Minibinder design against an ArpU-like protein

Target sequence: MRSVAVVTLFPEVDTEKTAKKVKQFLRGDFVRAIRLSGYDLNSLSSPKLSLAPAHGATGNVIERQIIRSLEAKTIVQAVHESIFRCTATSRQILIGIYIEEKPIFQVSRLVQYQHTQFDVMHKRALNEFADRFEYWQGILCVKDPEDLHVYRGNDNE

Starting binder sequence: NDEEESEDNQEALRARMESLMARLKAVARRKAASGDDDDDEDDEEIAELMKELSEVFKKMFKMLA

All structures and changes in binding described here are computed predictions, and none has been checked by experiment.

Trial 1. The binder replacements R14->A and E18->S in helix 1, with L64->F in helix 2, score below the starting design. Neither sequence has a reliably modelled position on the target, so contacts cannot explain the difference. The starting design stays.

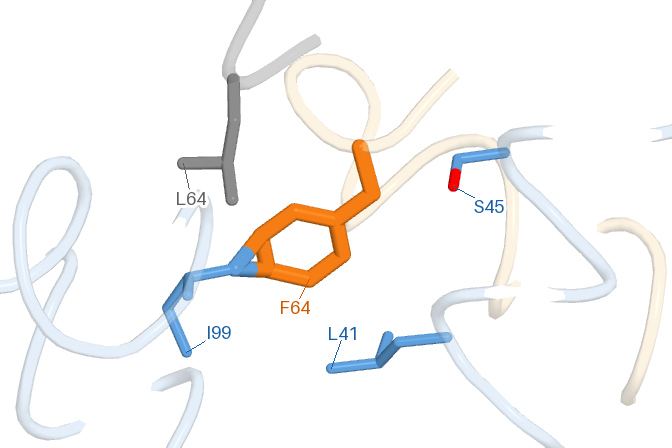
L64->F near target L41, S45 and I99, with the old binder overlaid on the new pose, the old side chain gray, the new one orange and target residues blue. Here and below, any dashes link polar atoms that lie close in one sampled model; the discussion ignores those that don't recur across predictions.

Trial 2. With R14->L, E18->R and E44->R, the binder is predicted to bind worse than the starting design. Two acidic side chains become basic, but the placement remains too uncertain to show what they meet. The replacements are dropped.

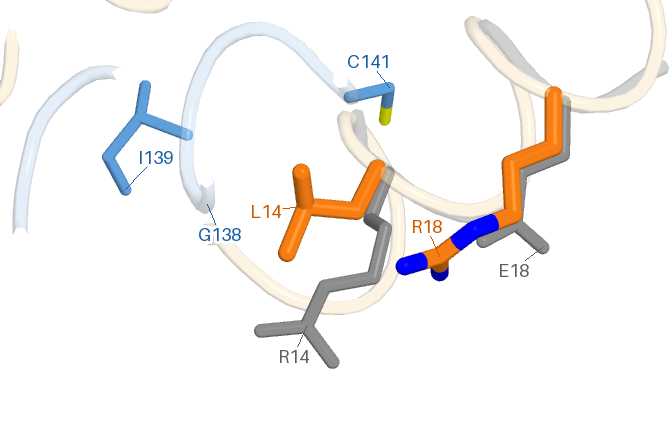
R14->L and E18->R near target G138, I139 and C141, with the old binder overlaid on the new pose.

Trial 3. The pair Q10->D and S54->N scores above the starting design, and the binder now takes a defined position. In helix 1, D10 forms a salt bridge with target R85, hydrogen-bonds to H80 and lies against F84. These contacts plausibly outweigh repulsion from nearby target E81. In helix 2, N54 hydrogen-bonds to target K73. Either replacement could be responsible, and together they give the best design so far.

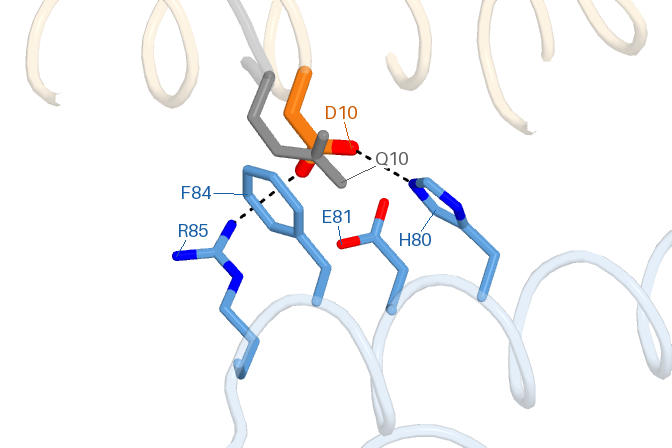
Q10->D with target H80, E81, F84 and R85.

Trial 4. Combining M17->R and M60->F scores far below the best design so far. Both binder methionines rest against target Q77, and M60 also meets H80 through packing and a backbone hydrogen bond. The variant has no dependable placement, perhaps because a new charge or a rigid ring fits poorly here. Both methionines stay.

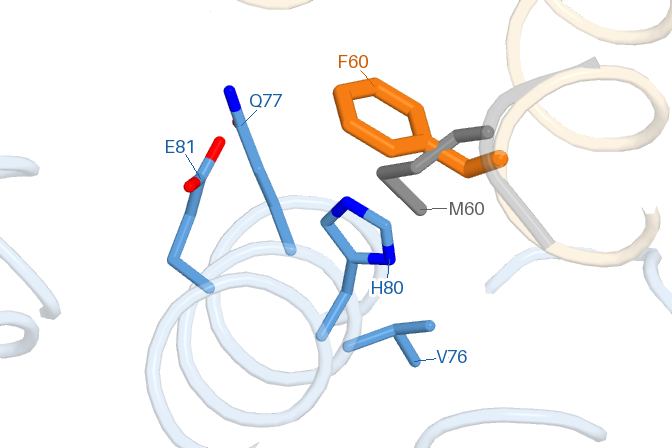
M60->F near target V76, Q77, H80 and E81, with the variant overlaid on the earlier pose.

Trial 5. A binder carrying L24->N and M63->Y is predicted to bind much worse, and is set aside. Binder L24 sits against target I66 and L70, and M63 against F84. The variant's position becomes uncertain. Either added polar group could disturb these hydrophobic contacts.

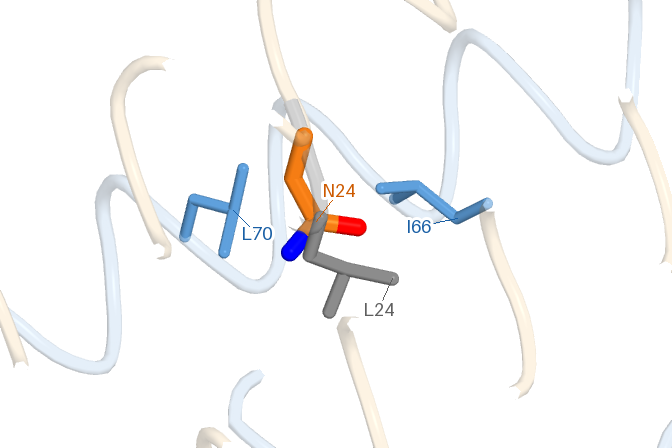
L24->N with target I66 and L70.

Trial 6. S6->P, M17->L and K58->Q together score far below the best design so far and are discarded. Binder S6 only grazes target F84, M17 packs against Q77, and K58 brushes Y39 and S45. The variant lacks a reliable pose. Proline may disrupt the start of helix 1, though its effect is not isolated.

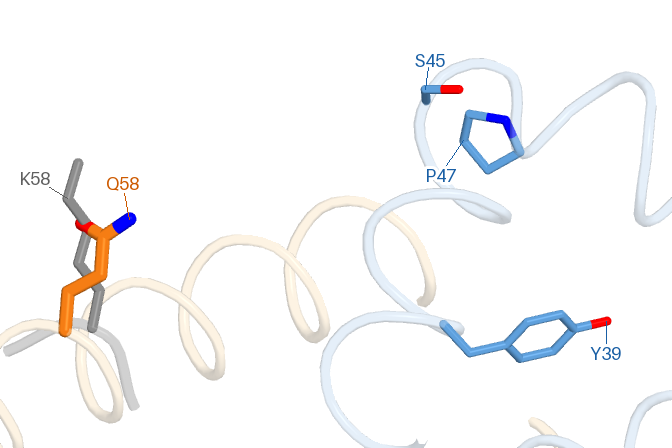
K58->Q with target Y39, S45 and P47.

Trial 7. Predicted binding is much worse with E11->L, L24->Y and K58->I, so none is kept. Binder E11 has no lasting target contact and K58 only slight ones, whereas L24 packs against target I66 and L70. A bulky tyrosine there is a plausible reason the binder no longer settles into place.

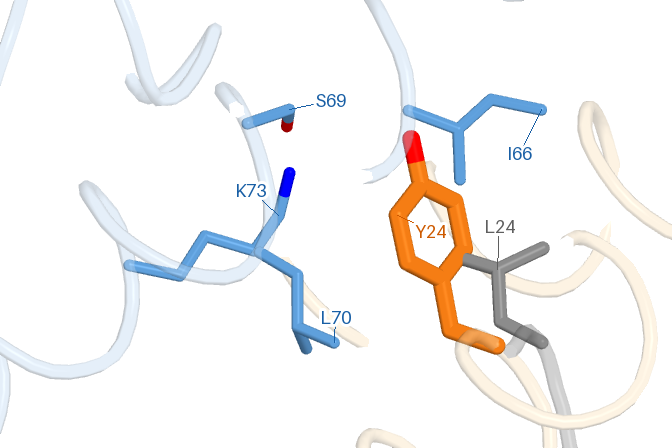
L24->Y with target I66, S69, L70 and K73.

Trial 8. R14->F with L24->F also scores far below the best design so far. Binder R14 forms a salt bridge with target E81 and lies against W136 and L140, although it is close to the like charge of R85. Phenylalanine cannot form that bridge, and at position 24 it may fit less well than leucine against target I66 and L70. The placement becomes unreliable, and both replacements are dropped.

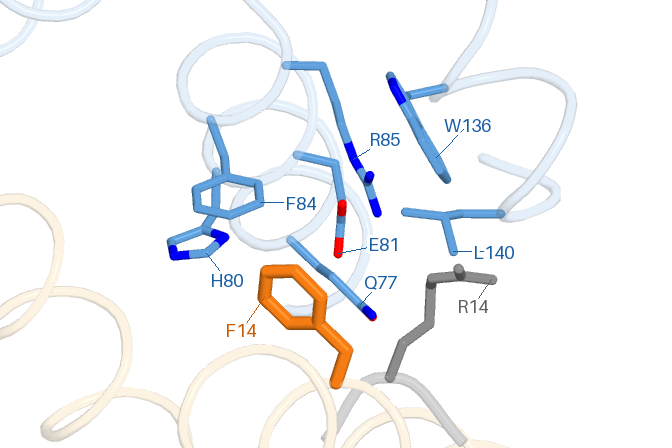
R14->F with target E81, R85, W136, L140 and their neighbours.

Trial 9. E52->Q and A65->V yield a binder predicted to bind better. Position 52 in helix 2 makes no lasting target contact with either residue. At the binder's C-terminus, alanine only skims target E100, while the larger valine packs against it. This contact or the removal of a negative charge may help, and both replacements carry forward.

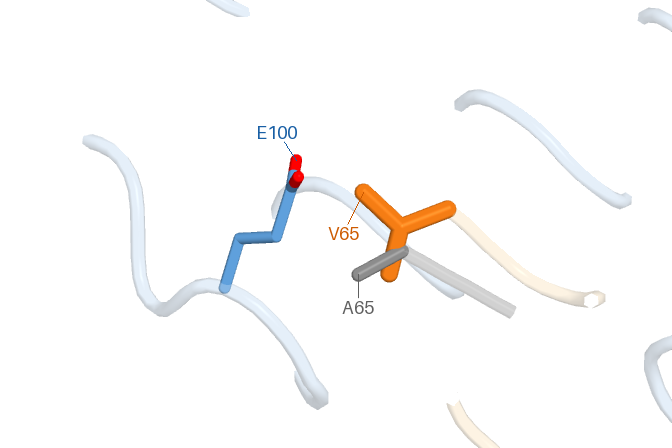
A65->V with target E100.

Trial 10. With E7->Q and K25->H in helix 1, the design scores below the best design so far and is not kept. Binder position 7 brushes target F84 and R85 either way, but loses a charge complementary to R85. K25 spans target I67 and L70, while the shorter histidine reaches only I67. Binder M21 picks up L70, apparently without making up the difference.

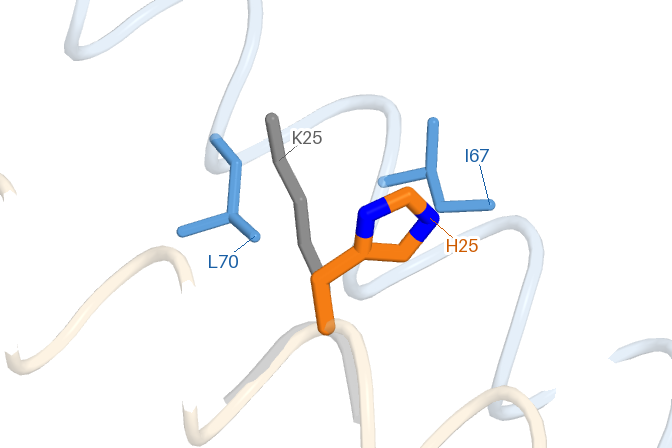
K25->H with target I67 and L70.

Trial 11. The set R14->D, M17->Q and M60->G is predicted to bind far worse, and is discarded. Aspartate puts a negative charge where binder R14 pairs with target E81. Glutamine makes the contact with target Q77 more polar, and glycine removes the side chain lying against Q77 and H80 while tending to weaken helices. Any of these could explain why the pose becomes uncertain.

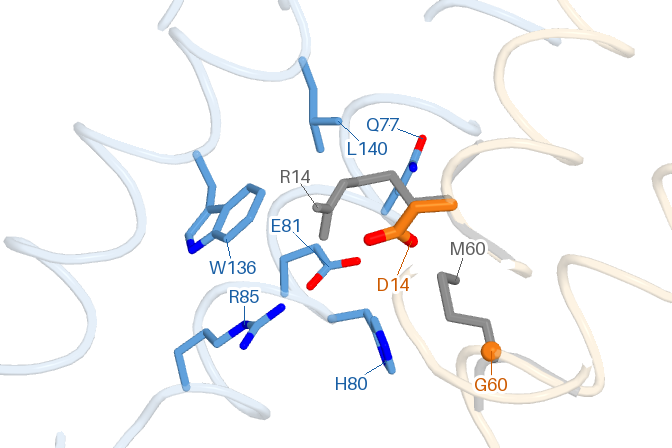
R14->D and M60->G near target Q77, H80, E81, R85, W136 and L140, with the variant overlaid on the earlier pose.

Trial 12. S6->N, K31->L and D43->M score above the best design so far and take its place. Binder K31 and D43, one in each helix, have no lasting target contact. Their hydrophobic replacements both pack against target I62, and L31 also meets G59, which probably extends the buried surface. At the binder's other end, N6 sits more fully against target F84 than serine does, and E7 gains a salt bridge with R85.

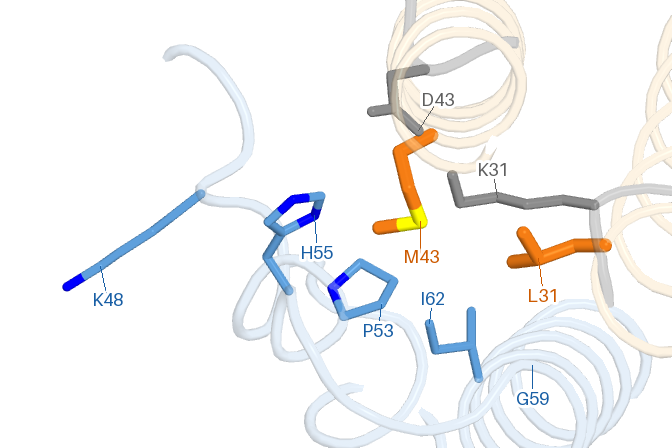
K31->L and D43->M with target K48, P53, H55, G59 and I62.

Trial 13. The binder is predicted to bind better with N9->I, M50->N and M63->L, and all three are kept. Binder position 9 still makes no lasting contact. Position 50 goes from grazing target S69 and K73 to grazing only K73, and L63 retains the packing against F84. Binder L24 picks up contact with target I66, but the replaced residues' own contacts do not explain the gain.

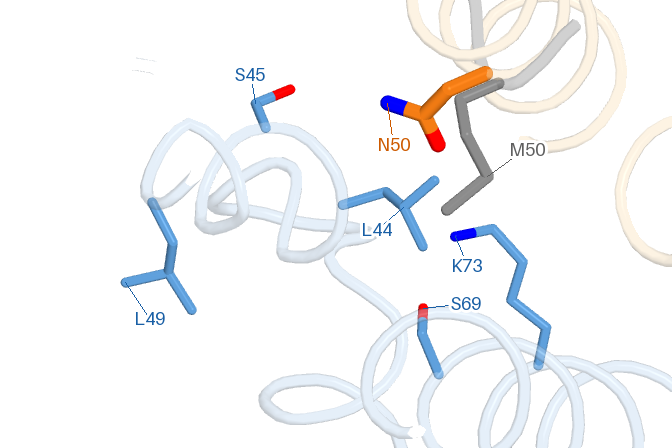
M50->N with target L44, S45, L49, S69 and K73.

Trial 14. R29->M, L31->M and F57->I score about level with the best design so far, which stays. Binder position 29 skims target E63 either way. M31 keeps target I62 but loses G59, and I57 keeps Y39 and K73 but loses V76. The binder shifts: M17 and N50 engage target K73 and M21 meets L70, while K25 leaves L70 and A32 leaves N60. Gains and losses seem to cancel.

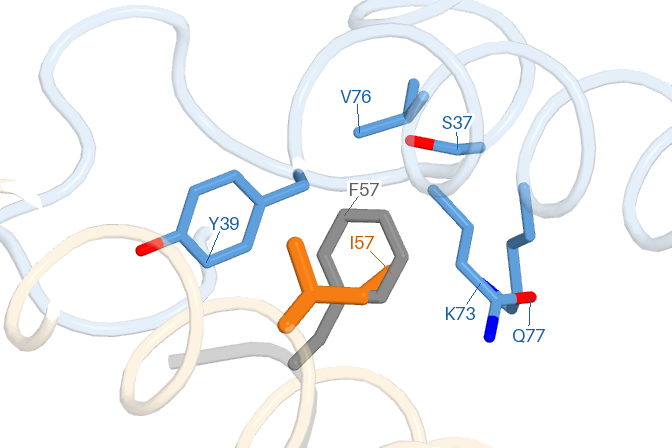
F57->I with target S37, Y39, K73, V76 and Q77.

Trial 15. K25->R and N50->S leave predicted binding essentially unchanged and are not adopted. Binder R25 lies against target L70 but misses the I67 that lysine also reaches. Position 50 trades a slight contact with target K73 for one with L41, and binder L24 loses I66. These small differences appear to matter little overall.

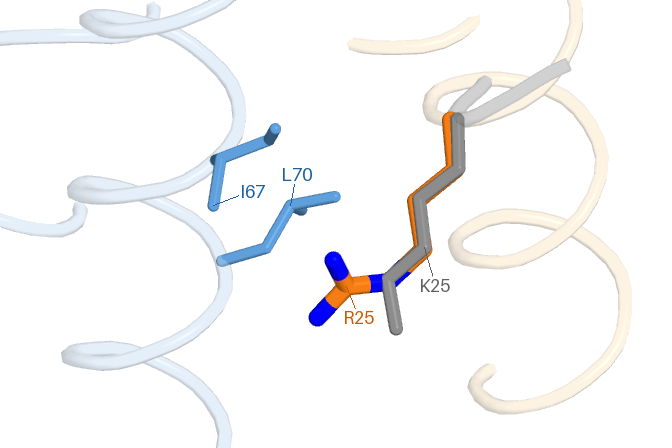
K25->R with target I67 and L70.

Trial 16. E7->Q, N50->L and L53->W score below the best design so far, so they are dropped. Binder Q7 packs against target F84, L50 reaches L51, and W53 lies against K73 as leucine does. Binder M21 and F61 gain target L70 and I99, but R14, L24 and F57 lose L140, I66 and K73, respectively. The large tryptophan may displace its neighbours, and removing the charge at position 7 may again be costly.

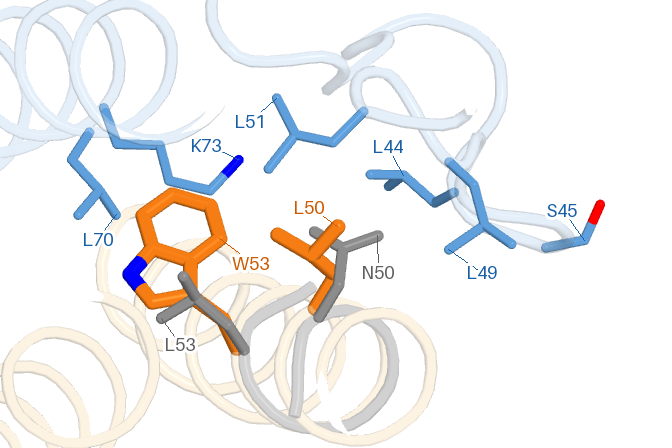
N50->L and L53->W with target L44, S45, L49, L51, L70 and K73.

Trial 17. M17->L, K51->A and L53->I are predicted to bind better, giving a new best design so far. Binder positions 17 and 53 keep their contacts with target Q77 and K73, and position 51 still has none that lasts. Nearby, binder M21 gains target L70, F57 gains Q77, and N50 hydrogen-bonds to K73. Binder R14 loses its E81 salt bridge and L140 contact, and L31 loses G59. A closer central fit may outweigh these losses. The result also suggests that M17->L was not the main problem in trial 6.

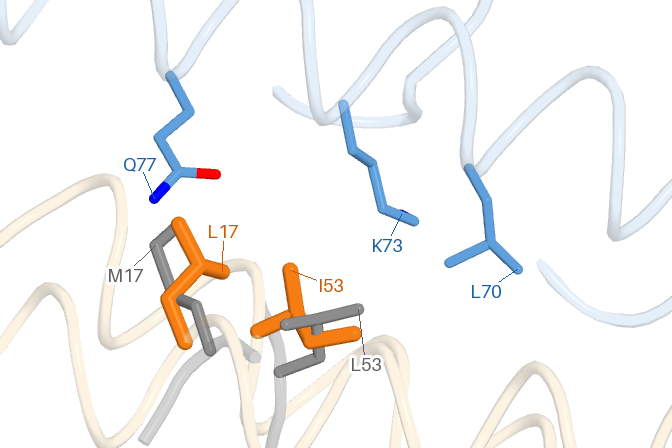
L53->I and M17->L with target L70, K73 and Q77.

Trial 18. A32->L with D40->E scores about the same as the best design so far. Binder L32 keeps alanine's contact with target E63 and adds N60, while position 40 loses a slight contact with H55. Binder M21 and A47 also gain target T74 and L51. The extra packing brings no clear predicted benefit, and neither replacement is kept.

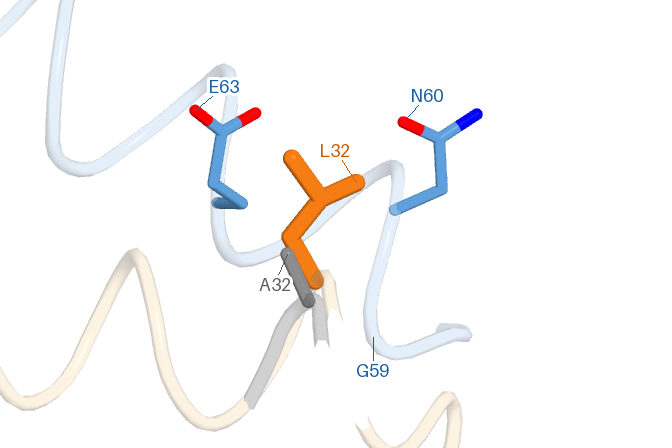
A32->L with target G59, N60 and E63.

The best design overall comes from trial 17. It combines the replacements from trials 3, 9, 12, 13 and 17, has a confidently modelled interface, and is predicted to bind far better than the starting design.

Final binder sequence: NDEEENEDIDEALRARLESLMARLKAVARRLAASGDDDDDEDMEEIAELNAQINEVFKKMFKLLV

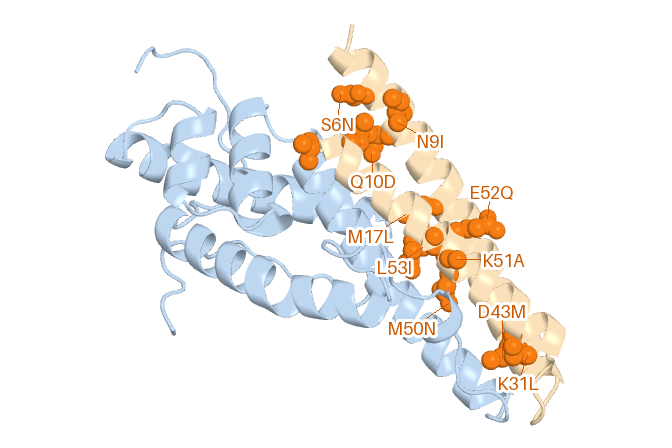
The final complex, with the target pale blue, the binder pale orange and side chains that differ from the start as orange spheres.

The predictions favor two binder helices that cover the target's hydrophobic patches with mostly moderate-sized nonpolar side chains. Binder M21, L24, K25, A28, L31, M43 and I46 cover target I62, I66, I67 and L70. Binder L17, I53, F57 and M60 line the stretch from target K73 to H80. The aromatic F57 and F61 both meet target Y39 and V76, while L63 and L64 cover F84, with L64 also reaching I83 and I95.

Polar contacts complete the modelled interface. The predictions favor acidic residues at binder positions 7 and 10 facing target R85. Asparagines at 50 and 54 supply hydrogen bonds to target K73 and the G38 backbone. Arginine stays at binder position 14 against target W136, though its E81 salt bridge appears dispensable.

The predictions disfavor variants with polar or aromatic residues at binder position 24, replacements of R14 or M60, a neutralized E7, proline at 6 or tryptophan at 53. Every trial changes several residues at once, so these preferences are inferences from combinations.